Scientist: The target is a bacterial lipid/polyisoprenoid-binding YceI-like domain-containing protein: MRTLLNRSLISVALFLMSLPTYAAEWVLDPGMSTVVFKYNYGSDEYEGIFTNIEANFDIDPARPANCNFDVTIDIENIDVDSPEVLDYLLDYELFDVDTWPSATFSAEKCRLTGVTSFESDGTLTIRDQMNPMTFPFDLSIETCDGQVCFHLTSSVTILRLEYGVGQGYWANTAEVPNEVEVIVDVYALQQ

The starting design is a 65-residue minibinder: SEEEELERKNEKMSAAALVSYMGFLAALVSNLLELKGGEKPTEKEMAGIKKQLREIAVAAKVLLQ

Structure prediction before any mutation:
Amino acid sequence: MRTLLNRSLISVALFLMSLPTYAAEWVLDPGMSTVVFKYNYGSDEYEGIFTNIEANFDIDPARPANCNFDVTIDIENIDVDSPEVLDYLLDYELFDVDTWPSATFSAEKCRLTGVTSFESDGTLTIRDQMNPMTFPFDLSIETCDGQVCFHLTSSVTILRLEYGVGQGYWANTAEVPNEVEVIVDVYALQQ
Amino acid sequence: SEEEELERKNEKMSAAALVSYMGFLAALVSNLLELKGGEKPTEKEMAGIKKQLREIAVAAKVLLQ
């Protein structure tokens, strides 16, 4: 009986130590945050803004190994210059929002790459494609409207065709290159 | 008075911010020590450290008047 009780106490202690008590939880503030994608069509550069993003970030910058990123982007709410461009982006050959209304990024592992720089190893899902992605980012902690805020910045290149974004005419990389630059400049509030 | 309540709120927010910023600076120093195997920080990394030091200075200034 005493041996079984000691094993139970050890199991409870080990479970409590596995809780994310070492990570800070941050929730993205959509009013202060921007995620821009840039692409070329022909010789001209264009951009769109993802405006409906929900994200949680759990990271201890001193011990990043057990981070947790959980990001959801509602594809229908892209801000672009032209309603015609939006119609193309949302349609079957590109994002196909009627079938896959959201894109997601999730990661449970981060590492240091510099003094203020990190990488997360995660999975980016767009349409029906789930691909591993290493997401590099820089962190700072600031004051936002009298609250402590987490400021995360990054610039990454996404290969759109690996996600099925570009079928038929839009698969032609001479007209629309495979490379899409995504610029992340987001703020999150501590929970 | 309303001014006194606002000043007290600002001091509480500055103290909480200072605690958070000092914790993050400690993390940056830890990261710098981990990287010191012969490599000095880049200008970008130093700019990040300086940015954090400025945030700390602003919070401390509010607390010190």

How does it sit?

Colleague: All the structures and binding effects here come from computation, not measurement. The binder's second helix lies across target strands and loops, with Y21 and F24 against target I141, and L28, N31, L32 and L35 around target V115. Its third helix also reaches both patches.

Scientist: With that as the template, what do the binder substitutions F24->L, L28->M, N31->T and T42->N do?

Colleague: Together they are predicted to be damaging. They remove a ring against target P61 and I141 and an amide bonded to the target V115 backbone. The mutant cannot be placed reliably, and no single substitution can be blamed.

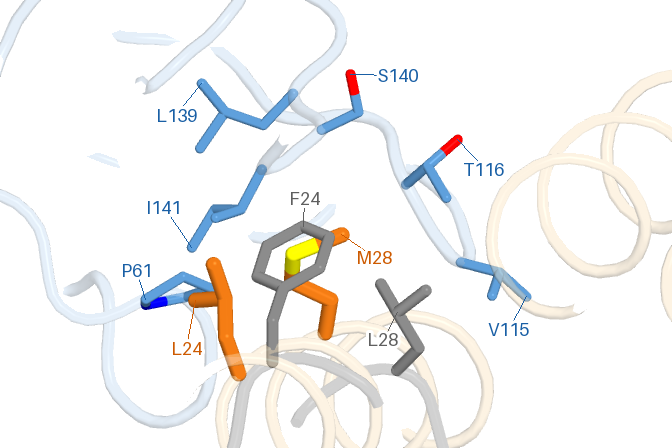
F24->L and L28->M near target P61, V115 and I141, with old side chains gray, new ones orange and target residues blue. Only one of the repeated predictions is pictured each time, with dashes for its possible hydrogen bonds; the text follows the consensus of the predictions, so the two can differ.

Scientist: And F24->V alone?

Colleague: That is predicted to be damaging. Phenylalanine spans target P61 and the L139 to I141 stretch. Short, branched valine probably lacks that reach, though its placement is uncertain.

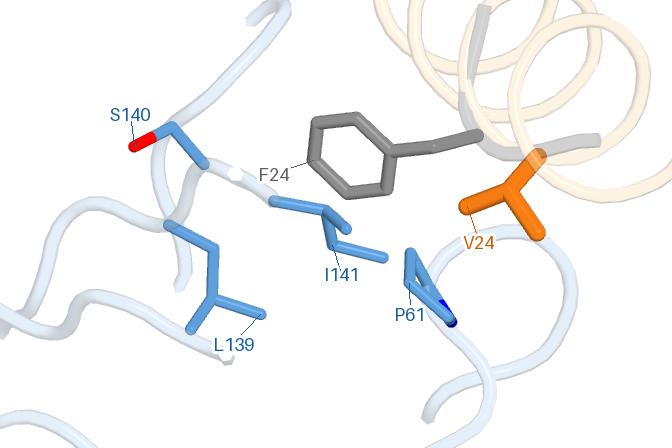
F24->V beside target P61, L139, S140 and I141.

Scientist: What about G48->V, in helix 3?

Colleague: It is predicted to be advantageous, and joins the template. Both residues only graze target T116, so the contacts don't explain the gain. Replacing flexible glycine may steady the helix.

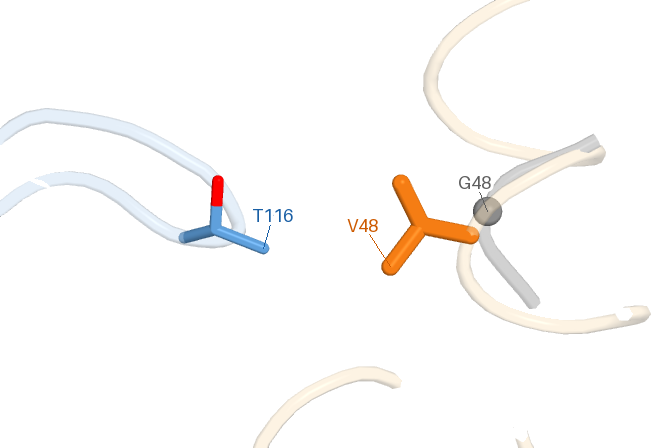
G48->V beside target T116.

Scientist: E45->L, in the same helix?

Colleague: A damaging effect is predicted. Glutamate rests against target V115, while the mutant has no dependable placement. The contacts leave the cause open.

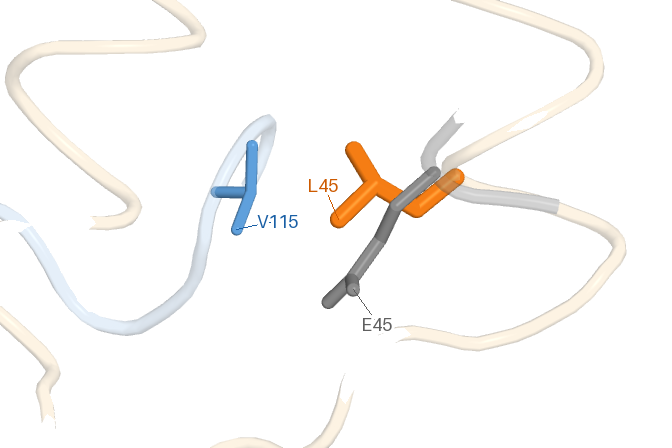
E45->L beside target V115.

Scientist: How does N31->W fare, in helix 2?

Colleague: It is predicted to be severely damaging. Asparagine fits against target L112 and hydrogen-bonds to the target V115 backbone. No convincing arrangement emerges with tryptophan, which may be too bulky here.

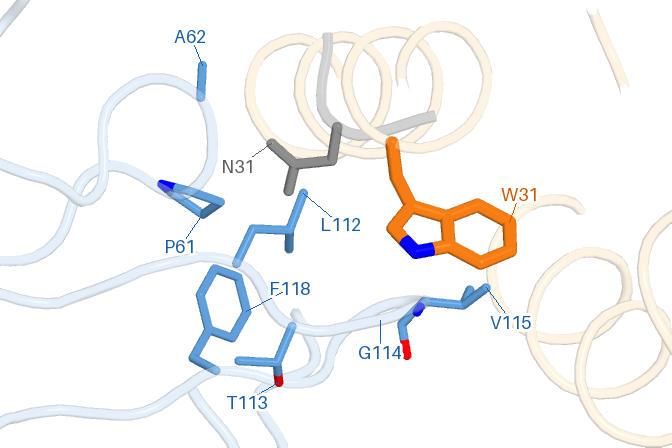
N31->W among target A62, L112 and V115.

Scientist: And its neighbor, S30->Y?

Colleague: The prediction is that it is damaging. Serine only brushes target M17. A large ring might crowd that edge, but the mutant's position is too uncertain to tell.

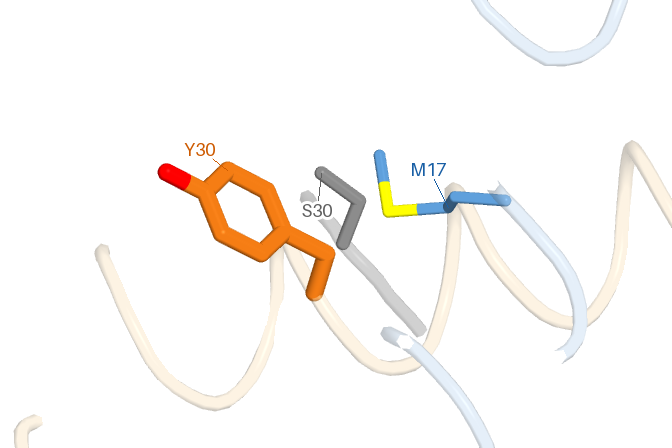
S30->Y beside target M17.

Scientist: What of A17->E with L28->M, both in helix 2?

Colleague: The pair is predicted to be advantageous and is carried forward. The binder shifts, and position 28 trades target V115 for F118, perhaps because flexible methionine can reach that aromatic ring. Binder E17 skims target G146 to V148, where alanine grazed only V148. Neither substitution can take sole credit.

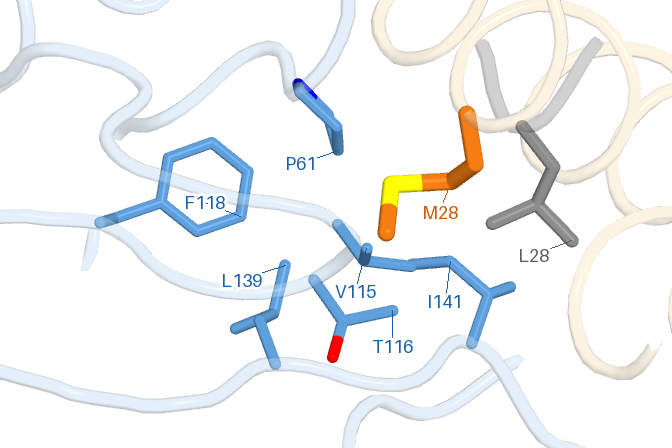
L28->M among target V115, F118 and I141.

Scientist: A27->S with L32->F?

Colleague: This mutant is predicted to be advantageous and becomes the template. Serine sits more snugly against target A62 than alanine does, and phenylalanine covers target G114 as well as leucine's partner, V115. A flat ring plausibly suits the exposed backbone at glycine. Binder N31 also gains a hydrogen bond to the target A62 backbone.

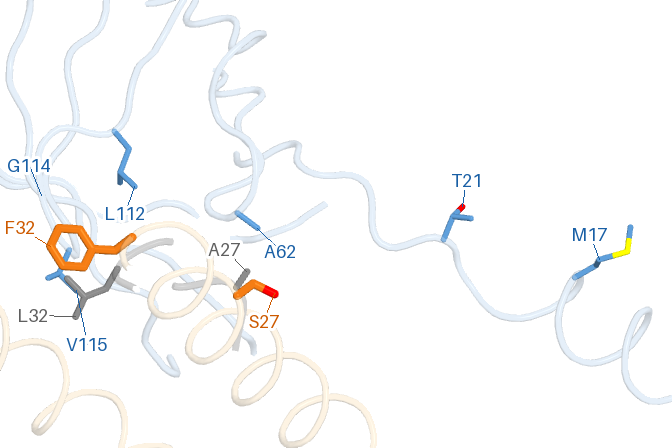
L32->F and A27->S near target A62, G114 and V115.

Scientist: Suppose E17->V, L25->V, S27->D and F32->V come together?

Colleague: They are predicted to be highly damaging. The template's E17 now bonds to the target V148 backbone, which valine's side chain cannot do. The ring over target G114 also goes, and a charge appears at the position facing target A62. Any of these could matter, as the mutant has no clear docking.

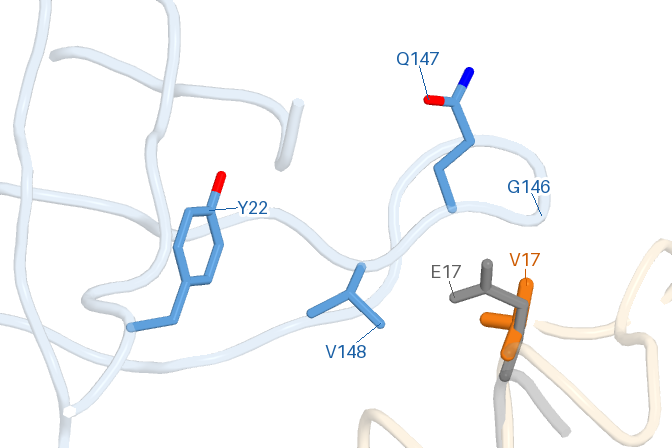
E17->V near target G146, Q147 and V148.

Scientist: And E17->L with L35->N?

Colleague: A strongly damaging result is predicted. Leucine cannot supply glutamate's hydrogen bond, and polar asparagine replaces a hydrophobic partner for target L112. The mutant's placement is unreliable, and the two effects cannot be separated.

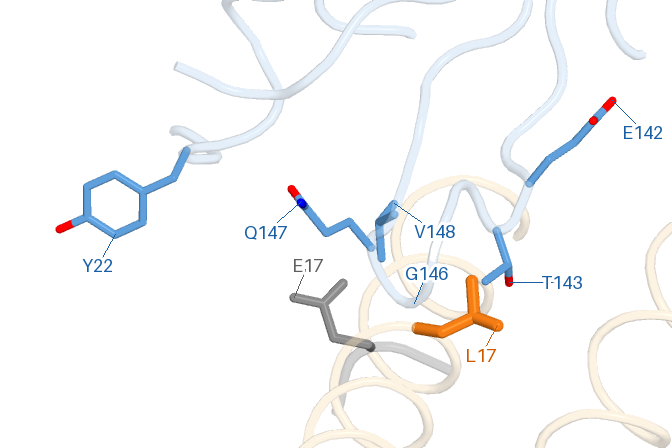
E17->L near target T143, G146 and V148.

Scientist: What happens with S20->Y and N31->I?

Colleague: That pair is predicted to be very damaging. Binder S20 lightly touches target V148 and Q190, while binder N31 bonds to the target A62 backbone. Crowding by tyrosine or branched isoleucine is possible, but there is no trustworthy pose to show it.

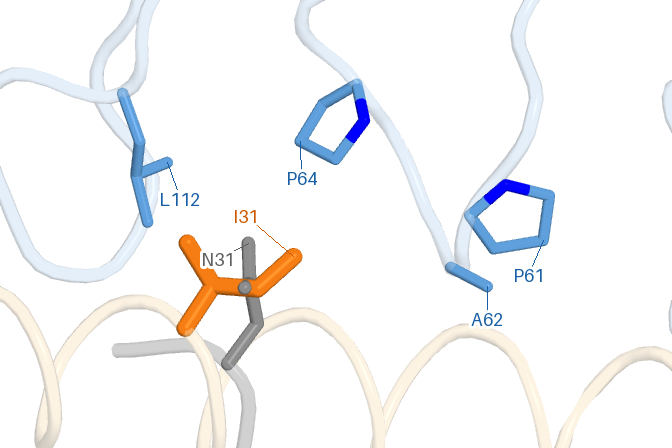
N31->I near target P61, A62 and L112.

Scientist: How about A16->L, Y21->S, F24->L and I49->F?

Colleague: The combination is predicted to be severely damaging. It strips away both rings lying on target I141 and enlarges a side chain facing target V115, while binder A16 has no steady contact to lose. Lost packing is a reasonable guess, with the mutant's position unresolved.

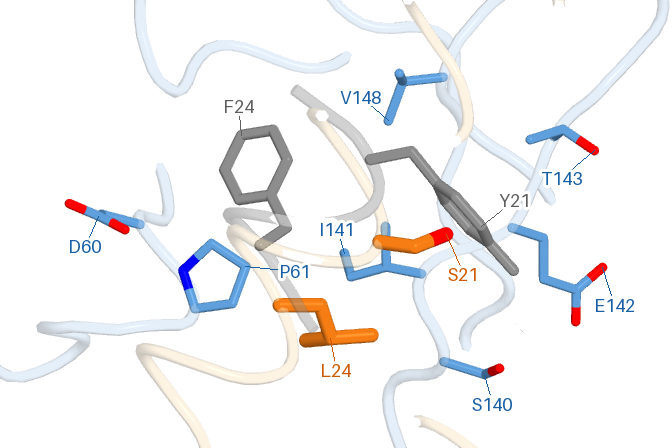
F24->L and Y21->S near target P61, I141 and E142.

Scientist: L25->K by itself, in helix 2?

Colleague: It is predicted to be advantageous, so the template takes it. Leucine hardly reaches target I141, whereas lysine lies against it and hydrogen-bonds to its backbone. A long carbon chain tipped with a donor seems well suited to this strand.

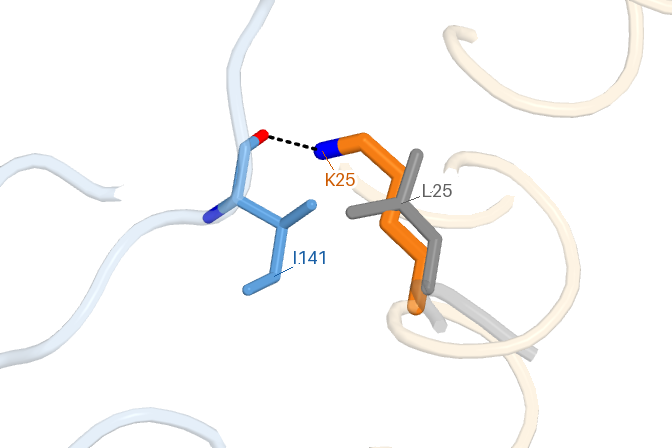
L25->K beside target I141.

Scientist: What do N10->L, E11->K, F24->Q and N31->A do?

Colleague: As a group they are predicted to be advantageous, and all are kept. In helix 1, leucine firms up a faint contact with target T143, while position 11 still has no steady partner. Glutamine keeps phenylalanine's contacts with target W26 and I141, gives up P61 and V148, and hydrogen-bonds to target Q190. Alanine stays against target A62 without asparagine's backbone bonds. Their individual contributions are unknown.

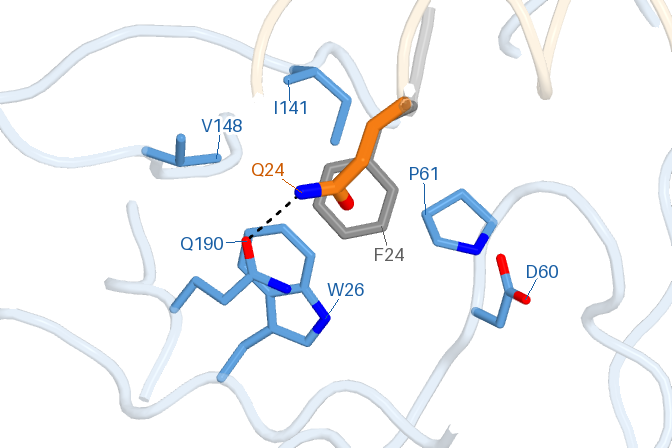
F24->Q among target W26, I141 and Q190.

Scientist: F32->H with V48->M?

Colleague: This mutant is predicted to be damaging. Both positions retain their contact with target V115, and histidine even adds a bond to the target G114 backbone, so the contacts don't explain it. Burying a more polar ring may carry a cost.

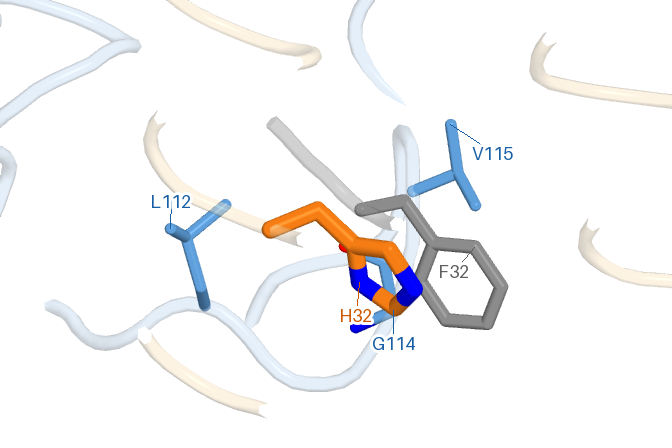
F32->H near target L112, G114 and V115.

Scientist: And L10->V with E17->A?

Colleague: They are predicted to be tolerated, with essentially no change, and the template stays. Valine loosens the contact with target T143, and alanine loses the bond to target V148, suggesting that neither interaction is essential.

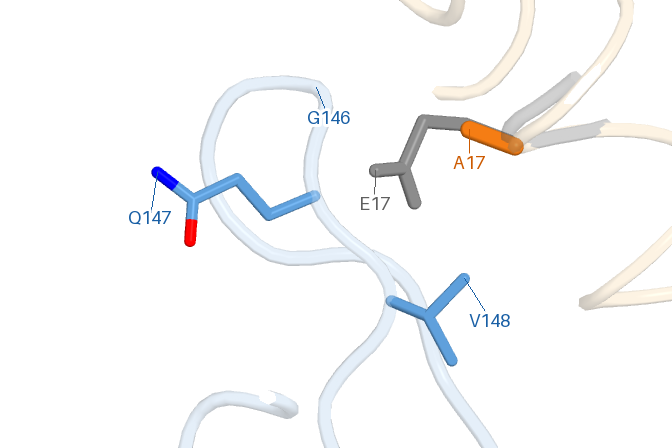
E17->A near target G146, Q147 and V148.

Scientist: What about Q24->V with K25->F?

Colleague: The predicted effect is severely damaging. Both new residues still touch target I141, but the hydrogen bonds to its backbone and to target Q190 vanish, as does contact with target W26. Hydrophobic contact with I141 apparently cannot make up for those losses.

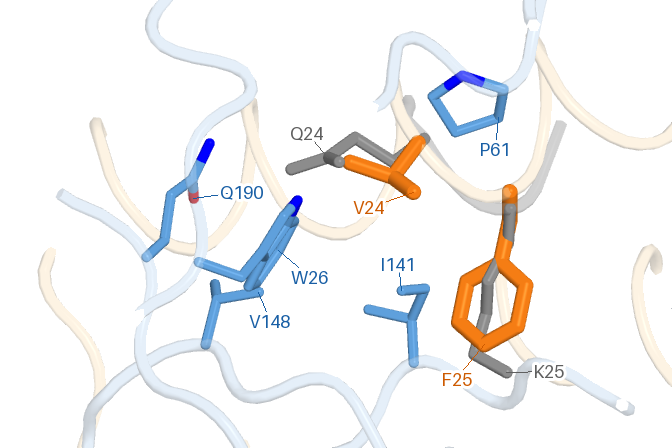
Q24->V and K25->F near target W26, I141 and Q190.

Scientist: Which design comes out best overall?

Colleague: The template carrying N10->L, E11->K, A17->E, F24->Q, L25->K, A27->S, L28->M, N31->A, L32->F and G48->V. It is predicted to be far better than the start, with a confidently modelled interface.

Its sequence is: SEEEELERKLKKMSAAELVSYMGQKASMVSAFLELKGGEKPTEKEMAVIKKQLREIAVAAKVLLQ

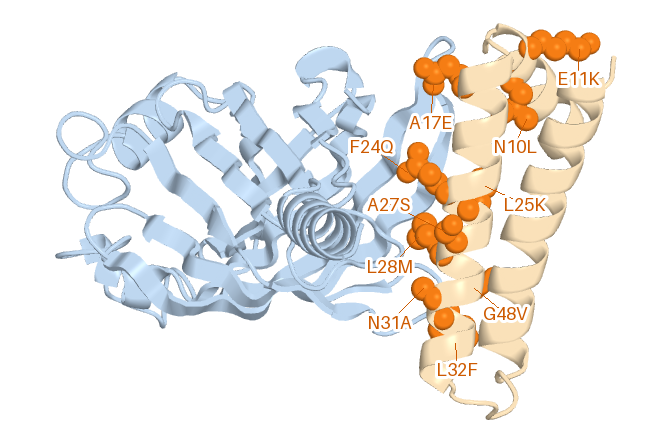
The whole final complex, with the target pale blue, the binder pale orange and side chains that differ from the start as orange spheres.

Scientist: So what does this target want from a binder?

Colleague: The predictions favor an interface carried by helix 2, mixing hydrophobic packing with well-placed hydrogen bonds. Around target I141, that means binder Y21, a long hydrogen-bond donor such as lysine at 25, and glutamine or phenylalanine at 24. Further along, they favor flexible methionine at 28 against target F118, phenylalanine at 32 over target G114 and V115, and leucine at 35 against target L112. Binder V48 and I49 add hydrophobic cover for target V115, while binder positions 10 and 17 appear to allow smaller residues.

They favor keeping binder position 31 small, as alanine or asparagine, and avoiding tryptophan there, valine at 24, tyrosine at 30 and leucine at 45. Those warnings, and the gains from K25 and V48, rest on single substitutions. The other preferences are inferred from combined changes and contacts, so they are less certain.